Client: The target is the Sua5 YciO YrdC YwlC family protein from an unclassified Helicobacter.

Target sequence: MKDLVYLAQTDTTLGLLSQSEVLLNKAKDAPLTKNLLKQFSDFDKARIPKAFKFYVRRASKSSFIVKGSSFRISKDKKFNRFLKFFESGLYSSSANLHKKEFSLEFAKSVADVYVIDERGLSECRASKIYKLSASKIKRVR

Starting minibinder sequence: QKDPALILIDAKNPAKSFPFFGETGNIDRKPAPDEEVELDFFGETFRLRRSDSPEKRAAVARRIVELLDAN

Modelled complex:
């Protein structure tokens, strides 16, 4: 089955999403090896360091970095109706060309499927980002 | 009212758009063919059924895309 690029209002910002990290990087003209945020609909689907499971479980609109890989657990009921379909999560990136400003025109041009609910499309505040290790948490942004 | 509805719009073929992800999407619950799904976008209300004609589904999809472009 062919991987698709989805355009969706996520729990934070309008995003491009795919099961393929490489496909998203290509679509955004970004380095193919760039590590992208992976989003999960459920806490149990993400790999989380034991020491931080309680904190991550309760966080909202927050992204976490573990060993250079980023993830976020969505608590948004609307987005999660779509996201829960993906047991291994979805890679996510902002809906813009790499290092360029947001453009809905660009986002629509690269997406195969538009995922739409009553929120419509809007730019939202970027999520808080934390870097996690086995025993240490650091807010990056 | 219940959980908000979700529509998936095929960018290349709006007539194949659907209130839930198609057969390749494993959505926990599909609405019954006659079940009306209500969507609200930028003050405009859309009502759609799985049993609606391809023409109606395409028209709704195009209107939603127009609203996205305008907002």
């Amino acid at each position: 089955m062919k991987d698709l690029v989805y355009l969706a209002q996520t729990d934070t910002t309008l995003g491009l999403l795919s099961q393929s990290e490489v496909l998203l990087n290509k679509a955004k003209d970004a380095p193919l090896t760039k590590n992208l945020l992976k989003q999960f609909s459920d806490f149990d689907k993400a790999r989380i360091p034991k020491a931080f499971k309680f904190y991550v479980r309760r966080a909202s609109k927050s992204s976490f970095i573990v060993k250079g890989s980023s993830f976020r657990i969505s608590k948004d009921k609307k987005f999660n109706r779509f996201l829960k379909f993906f047991e291994s999560g979805l890679y996510s990136s902002s809906a813009n060309l790499h290092k360029k400003e947001f453009s809905l025109e660009f986002a629509k041009s690269v997406a195969d499927v538009y995922v739409i609910d009553e929120r419509g499309l809007s730019e939202c505040r970027a999520s808080k980002i934390y870097k996690l290790s086995a025993s240490k948490i650091k807010r990056v942004r | 009212q219940k959980d908000p509805a979700l529509i998936l719009i095929d960018a290349k073929n709006p007539a194949k758009s659907f209130p839930f992800f198609g057969e390749t999407g494993n959505i926990d619950r599909k609405p019954a063919p006659d079940e009306e799904v209500e969507l609200d976008f930028f003050g405009e209300t859309f009502r759609l059924r799985r049993s609606d004609s391809p023409e109606k589904r395409a028209a709704v999809a195009r209107r939603i895309v127009e609203l996205l472009d305008a907002n």

Consultant: The structures and binding effects here all come from computation, not measurement.

Client: What does I9->A do in the binder's first strand?

Consultant: Computed binding goes down. Neither the starting design nor this variant has a reliable placement on the target, so contacts cannot explain it. Alanine is smaller than isoleucine and generally less suited to a strand, which may matter.

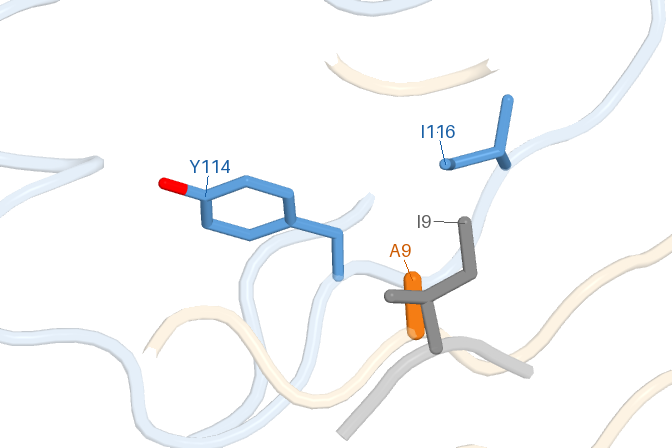
I9->A near target Y114 and I116, with the old binder laid onto the new pose, the old side chain gray, the new one orange and target residues blue. Each close-up shows one of several predicted models, with close polar atoms joined by dashes; only those that persist from model to model count as bonds in the text.

Client: What about I7->S and I9->V in that strand, with V65->Q in the helix?

Consultant: The combination is predicted to bind worse, so the starting design remains the baseline. Two hydrophobic side chains become polar and another shrinks, but the pose is still uncertain and their effects cannot be separated.

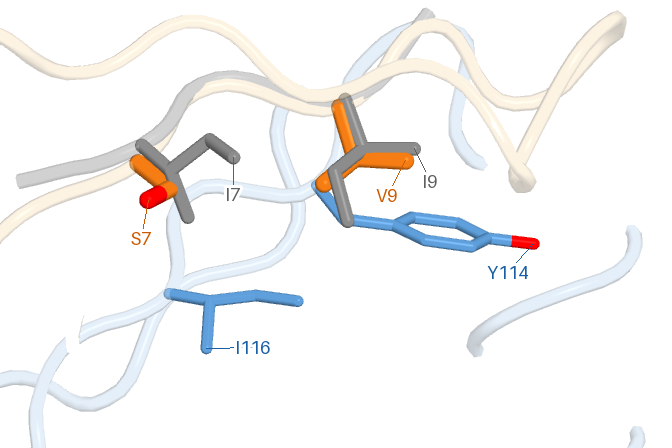
I9->V and I7->S with target Y114 and I116.

Client: And I7->K alone?

Consultant: It is computed to be unfavorable. A branched hydrophobic strand residue becomes flexible and positively charged, with no trustworthy pose to show what it faces.

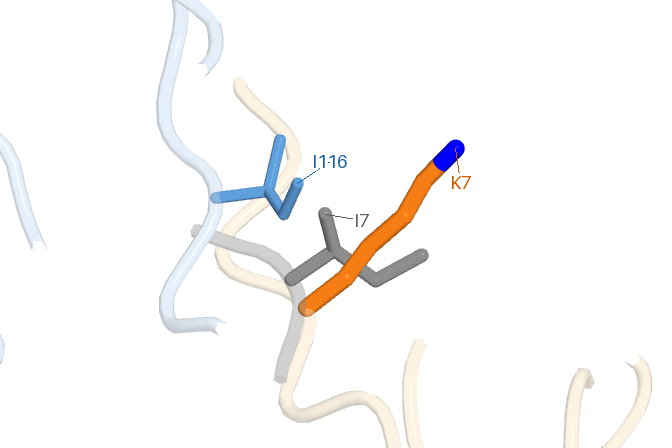
I7->K with target I116.

Client: How does L8->H fare, one position along?

Consultant: It is predicted to impair binding. Histidine puts a polar ring in place of leucine's hydrocarbon, but the binder's placement is too uncertain to tie the result to a contact.

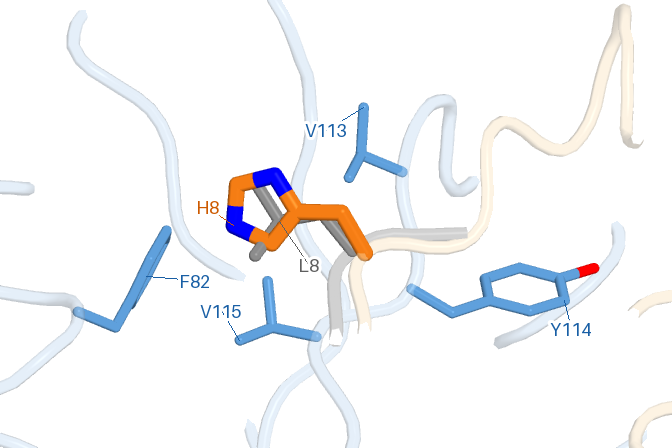
L8->H with target F82, V113, Y114 and V115.

Client: Back at binder position 9, what happens with I9->T?

Consultant: Computed binding goes down. Threonine keeps isoleucine's branching near the backbone, which suits strands, but is smaller and more polar. No dependable pose emerges.

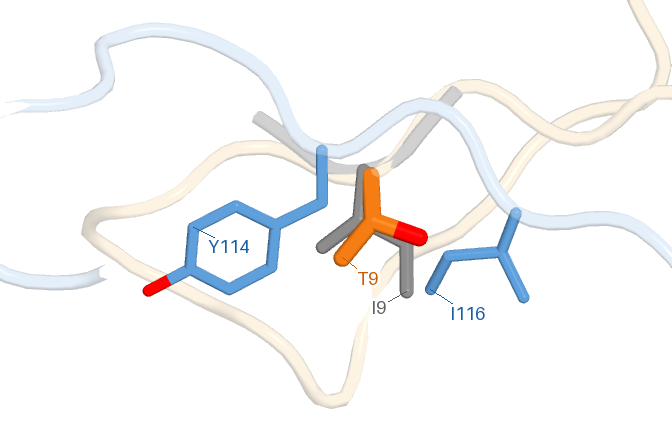
I9->T with target Y114 and I116.

Client: And a larger side chain, I9->F?

Consultant: That variant is also predicted to bind worse, and its placement is unresolved. Phenylalanine is hydrophobic, so hydrophobicity alone seems insufficient here.

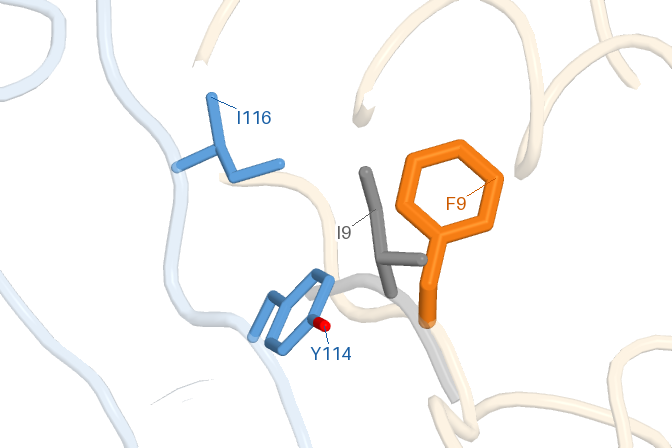
I9->F with target Y114 and I116.

Client: What about a charge there, I9->E?

Consultant: The substitution is computed to be unfavorable, again without reliable contacts. Since alanine, threonine, phenylalanine and glutamate all trail isoleucine, its particular mix of size, shape and hydrophobicity may be what counts.

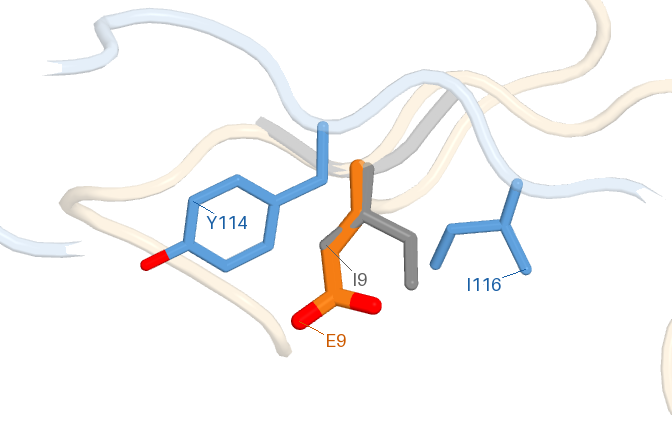
I9->E with target Y114 and I116.

Client: The next step is F41->Y, in the binder's third strand. What happens?

Consultant: Computed binding goes up, and this becomes the baseline. There is now a credible pose, with binder Y41 resting against target I116 and D117. Tyrosine keeps the aromatic ring and adds a hydroxyl, which plausibly suits a spot where a hydrophobic strand residue meets an acidic loop. No specific hydrogen bond accounts for the gain, though.

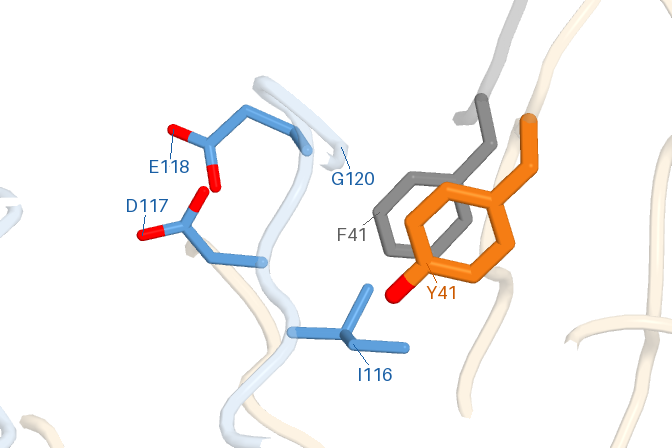
F41->Y with target I116, D117, E118 and G120.

Client: What comes of K16->N in a loop, together with L68->D and D69->N in the helix?

Consultant: The design is predicted to bind far better, and all three substitutions carry forward. Binder L68 simply lies against target L121. D68 keeps that contact, hydrogen-bonds to the L121 backbone and forms a salt bridge with target K108. The old binder D69 also pairs with K108, but sits close to the like charge of target E105. Neutral N69 hydrogen-bonds to K108 instead.

Shifting the negative charge by one position therefore seems to preserve attraction while easing repulsion, although no substitution is isolated. Binder position 16 has no lasting contact either way. Elsewhere, binder D3, P4 and L39 gain contacts with target R81, K78 and D117, respectively, while binder I7 loses its packing against target I116.

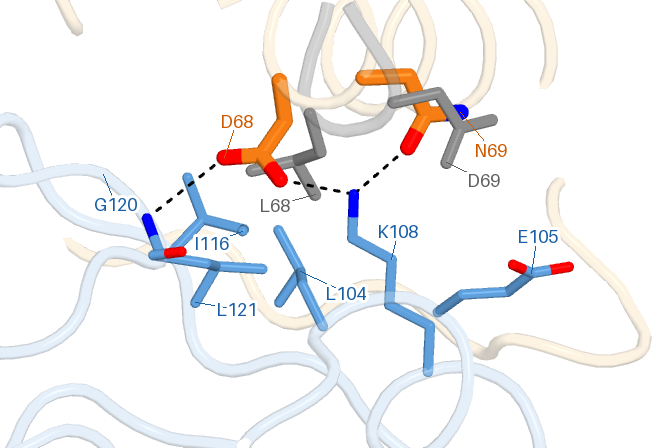
L68->D and D69->N with target L104, E105, K108, I116, G120 and L121.

Client: What does K30->Q do in a binder loop?

Consultant: It is predicted to improve binding and joins the baseline. Binder K30 has no consistent partner, and Q30 only grazes target F85. Binder P4 also picks up target E118. Removing a positive charge near a target helix bearing R81 and K84 might help, but the contacts give little explanation.

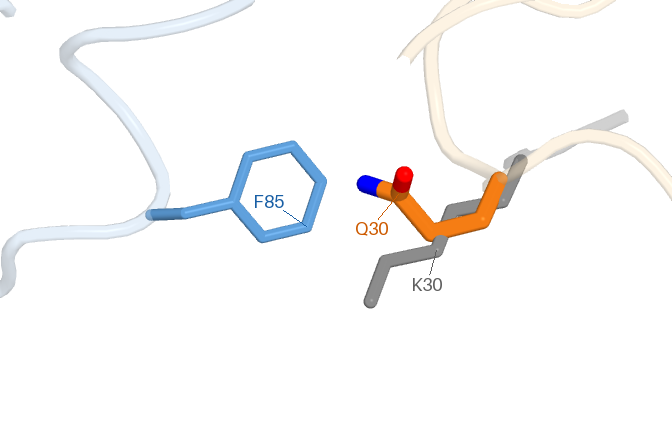
K30->Q with target F85.

Client: How about P4->L and A5->L in the binder's opening loop, plus Y41->L?

Consultant: Computed binding goes down sharply. Binder P4 touches target K78 and E118 and makes a backbone hydrogen bond to target R81, all of which L4 loses. Binder L41 keeps target D117 and E118 but gives up I116 and G120, while position 5 stays marginal. Other contacts rearrange, with binder D3 losing its packing against target R81. Losing proline's rigidity or tyrosine's broad ring could contribute, but this step cannot divide the blame.

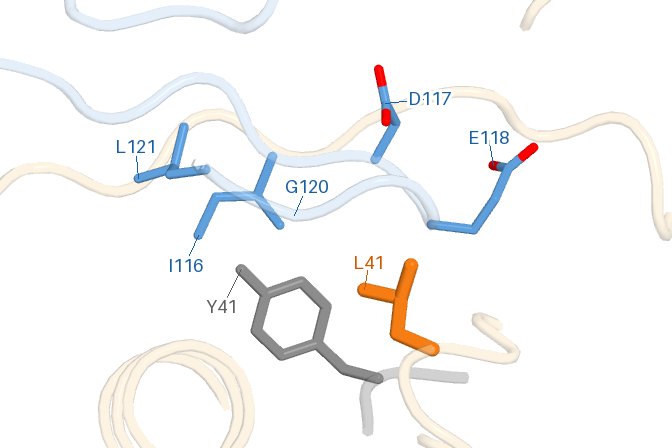
Y41->L with target I116, D117, E118, G120 and L121.

Client: And L8->F, L39->K and D68->E together?

Consultant: They are computed to be strongly unfavorable, and the binder no longer has a reliable placement. In the baseline, binder L8 meets target V113, binder L39 lies against target D117 and E118, and binder D68 links target K108 and L121. Extra bulk, a new charge or a longer acidic side chain could each disturb that fit.

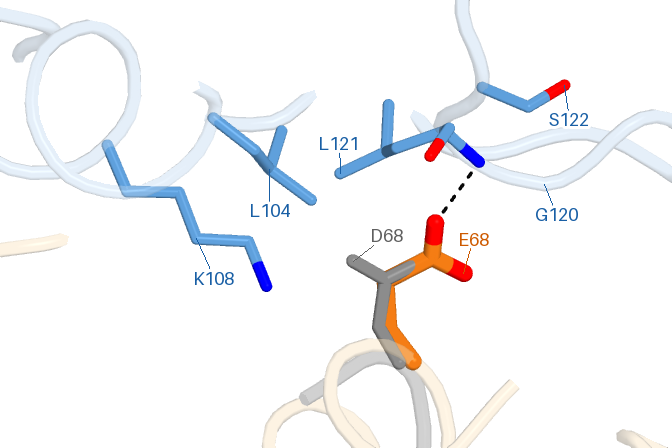
D68->E with target L104, K108, G120, L121 and S122.

Client: What about A11->L, just past the binder's first strand?

Consultant: It is predicted to bind worse. Binder A11 touches target D112 and Y114, with a hydrogen bond between its backbone and that of D112. Leucine retains these and also reaches target K108 and A111. Binder K12 and D68 gain contacts too, but binder Y41 and F42 lose target G120, and binder V65 loses target Y114. The larger side chain may shift the binder, gaining locally at a cost elsewhere.

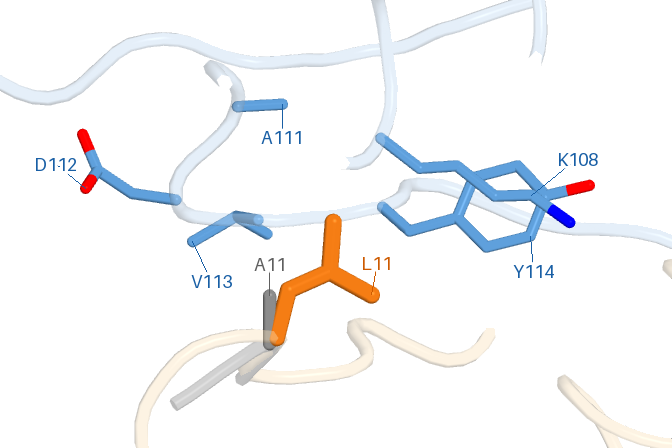
A11->L with target K108, A111, D112, V113 and Y114.

Client: What does D68->M do on its own?

Consultant: It is predicted to impair binding greatly. Methionine lies against target K108, Y114 and L121, but the salt bridge and the hydrogen bond to the L121 backbone are gone. Farther away, binder D3, P4 and F20 lose packing against target R81, K78 and F82, respectively. This suggests that hydrophobic contact cannot replace aspartate's polar interactions.

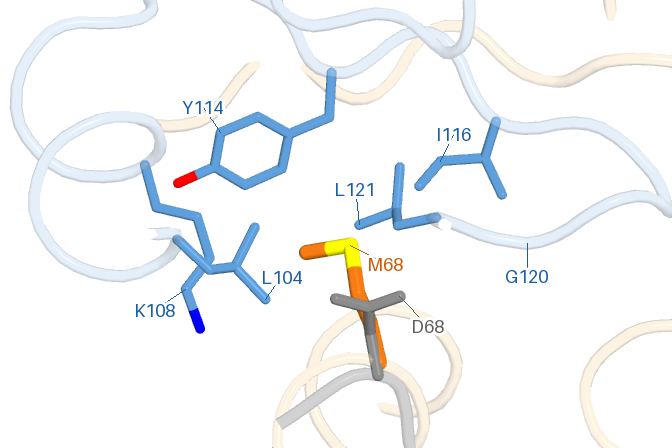
D68->M with target L104, K108, Y114, I116, G120 and L121.

Client: And L39->V, in the binder's third strand?

Consultant: Computed binding goes down. Leucine reaches target D117 and E118, whereas valine holds no stable contact, probably because it is shorter. A new contact between binder L8 and target F82 apparently does not compensate.

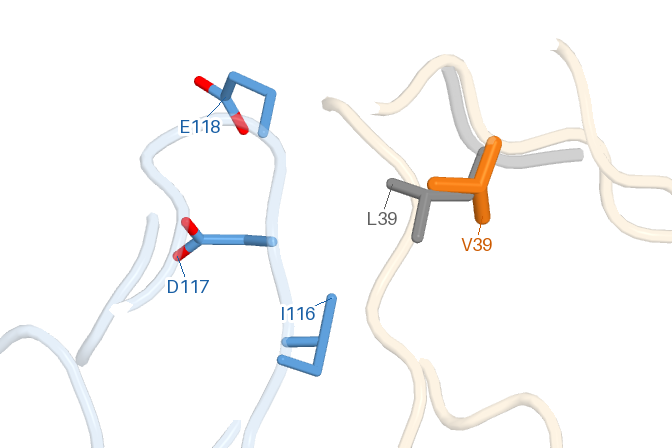
L39->V with target I116, D117 and E118.

Client: What happens when the loop substitutions P4->F and F42->Y accompany D68->M?

Consultant: That design is predicted to bind far worse than the baseline. Binder F4 keeps target K78 and the backbone hydrogen bond to R81, trading target E118 for K77. Binder Y42 keeps target G120 and adds a hydrogen bond to the L121 backbone. However, binder M68 again lacks aspartate's polar bonds, and binder D3, F21 and I27 lose packing against target R81. D68->M is very unfavorable alone, so the other two cannot be judged here.

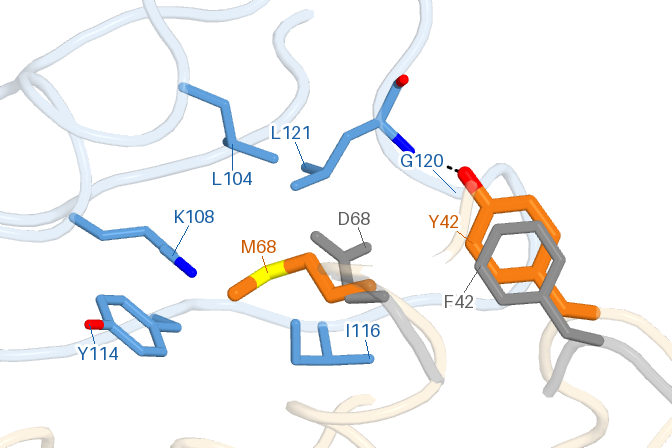
D68->M and F42->Y with target L104, K108, Y114, I116, G120 and L121.

Client: How does A5->L fare by itself?

Consultant: Computed binding goes down steeply. Both side chains only brush target I116 and D117, and binder D3 loses its packing against target R81. That hardly explains so large a drop, though the loop may need a small residue to hold its shape. It also means A5->L could account for much of the earlier result with P4->L and Y41->L.

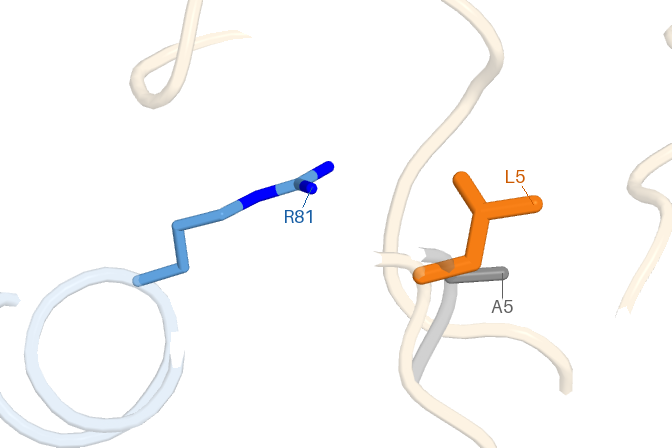
A5->L with target R81.

Client: And V65->I, in the binder's helix?

Consultant: Predicted binding is essentially unchanged, so the baseline keeps valine. Either residue rests against target Y114, and binder A11 loses its packing against target D112. The extra carbon brings no evident benefit.

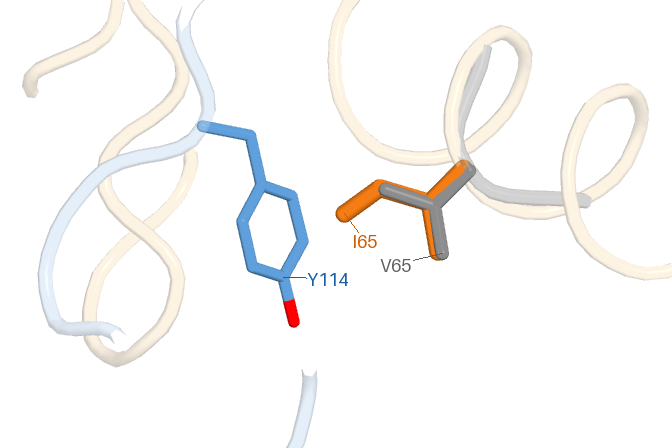
V65->I with target Y114.

Client: Which design is best overall?

Consultant: The one carrying K16->N, K30->Q, F41->Y, L68->D and D69->N. It is predicted to bind far better than the start, with a confidently modelled interface.

Final sequence: QKDPALILIDAKNPANSFPFFGETGNIDRQPAPDEEVELDYFGETFRLRRSDSPEKRAAVARRIVELDNAN

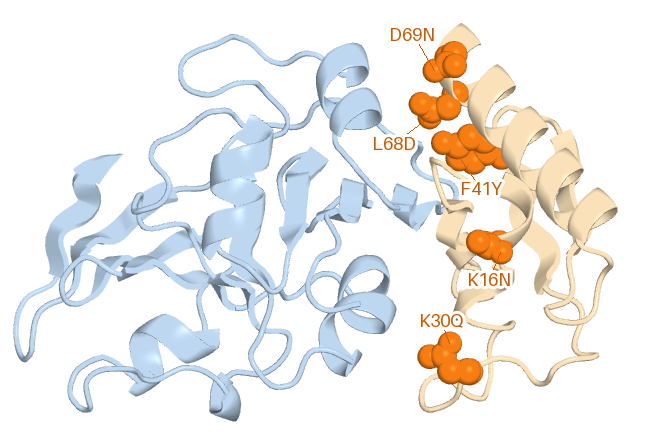
The whole final complex, with the target pale blue, the binder pale orange and side chains that differ from the start as orange spheres.

Client: So what does this target want from a binder?

Consultant: The predictions favor a strand that pairs with the target's own, with backbone hydrogen bonds from binder I7, I9 and A11 to target I116, Y114 and D112, respectively. Hydrophobic side chains cover that pairing: binder L8 meets target V113, while binder I9, I64 and V65 cover target Y114 and I116. Isoleucine is preferred at binder position 9, though those comparisons lack a reliable pose, and position 65 accepts valine or isoleucine.

On one side, the predictions favor aspartate at binder position 68, engaging target K108 and the L121 backbone, beside a neutral asparagine at 69. Against the target's I116 to G120 stretch, they favor tyrosine at binder position 41 and leucine's reach at 39.

On the other side, binder L6, F20 and F21 cover the target helix around R81, F82 and F85, and binder P4 meets target K78. Binder D3 and D28 form salt bridges with target R81 and K84. These roles rest on the modelled structure, since no step changes those residues singly.

The predictions argue against leucine at binder positions 5 and 11, where alanine does better, and against lysine at 7, histidine at 8, valine at 39 and methionine at 68.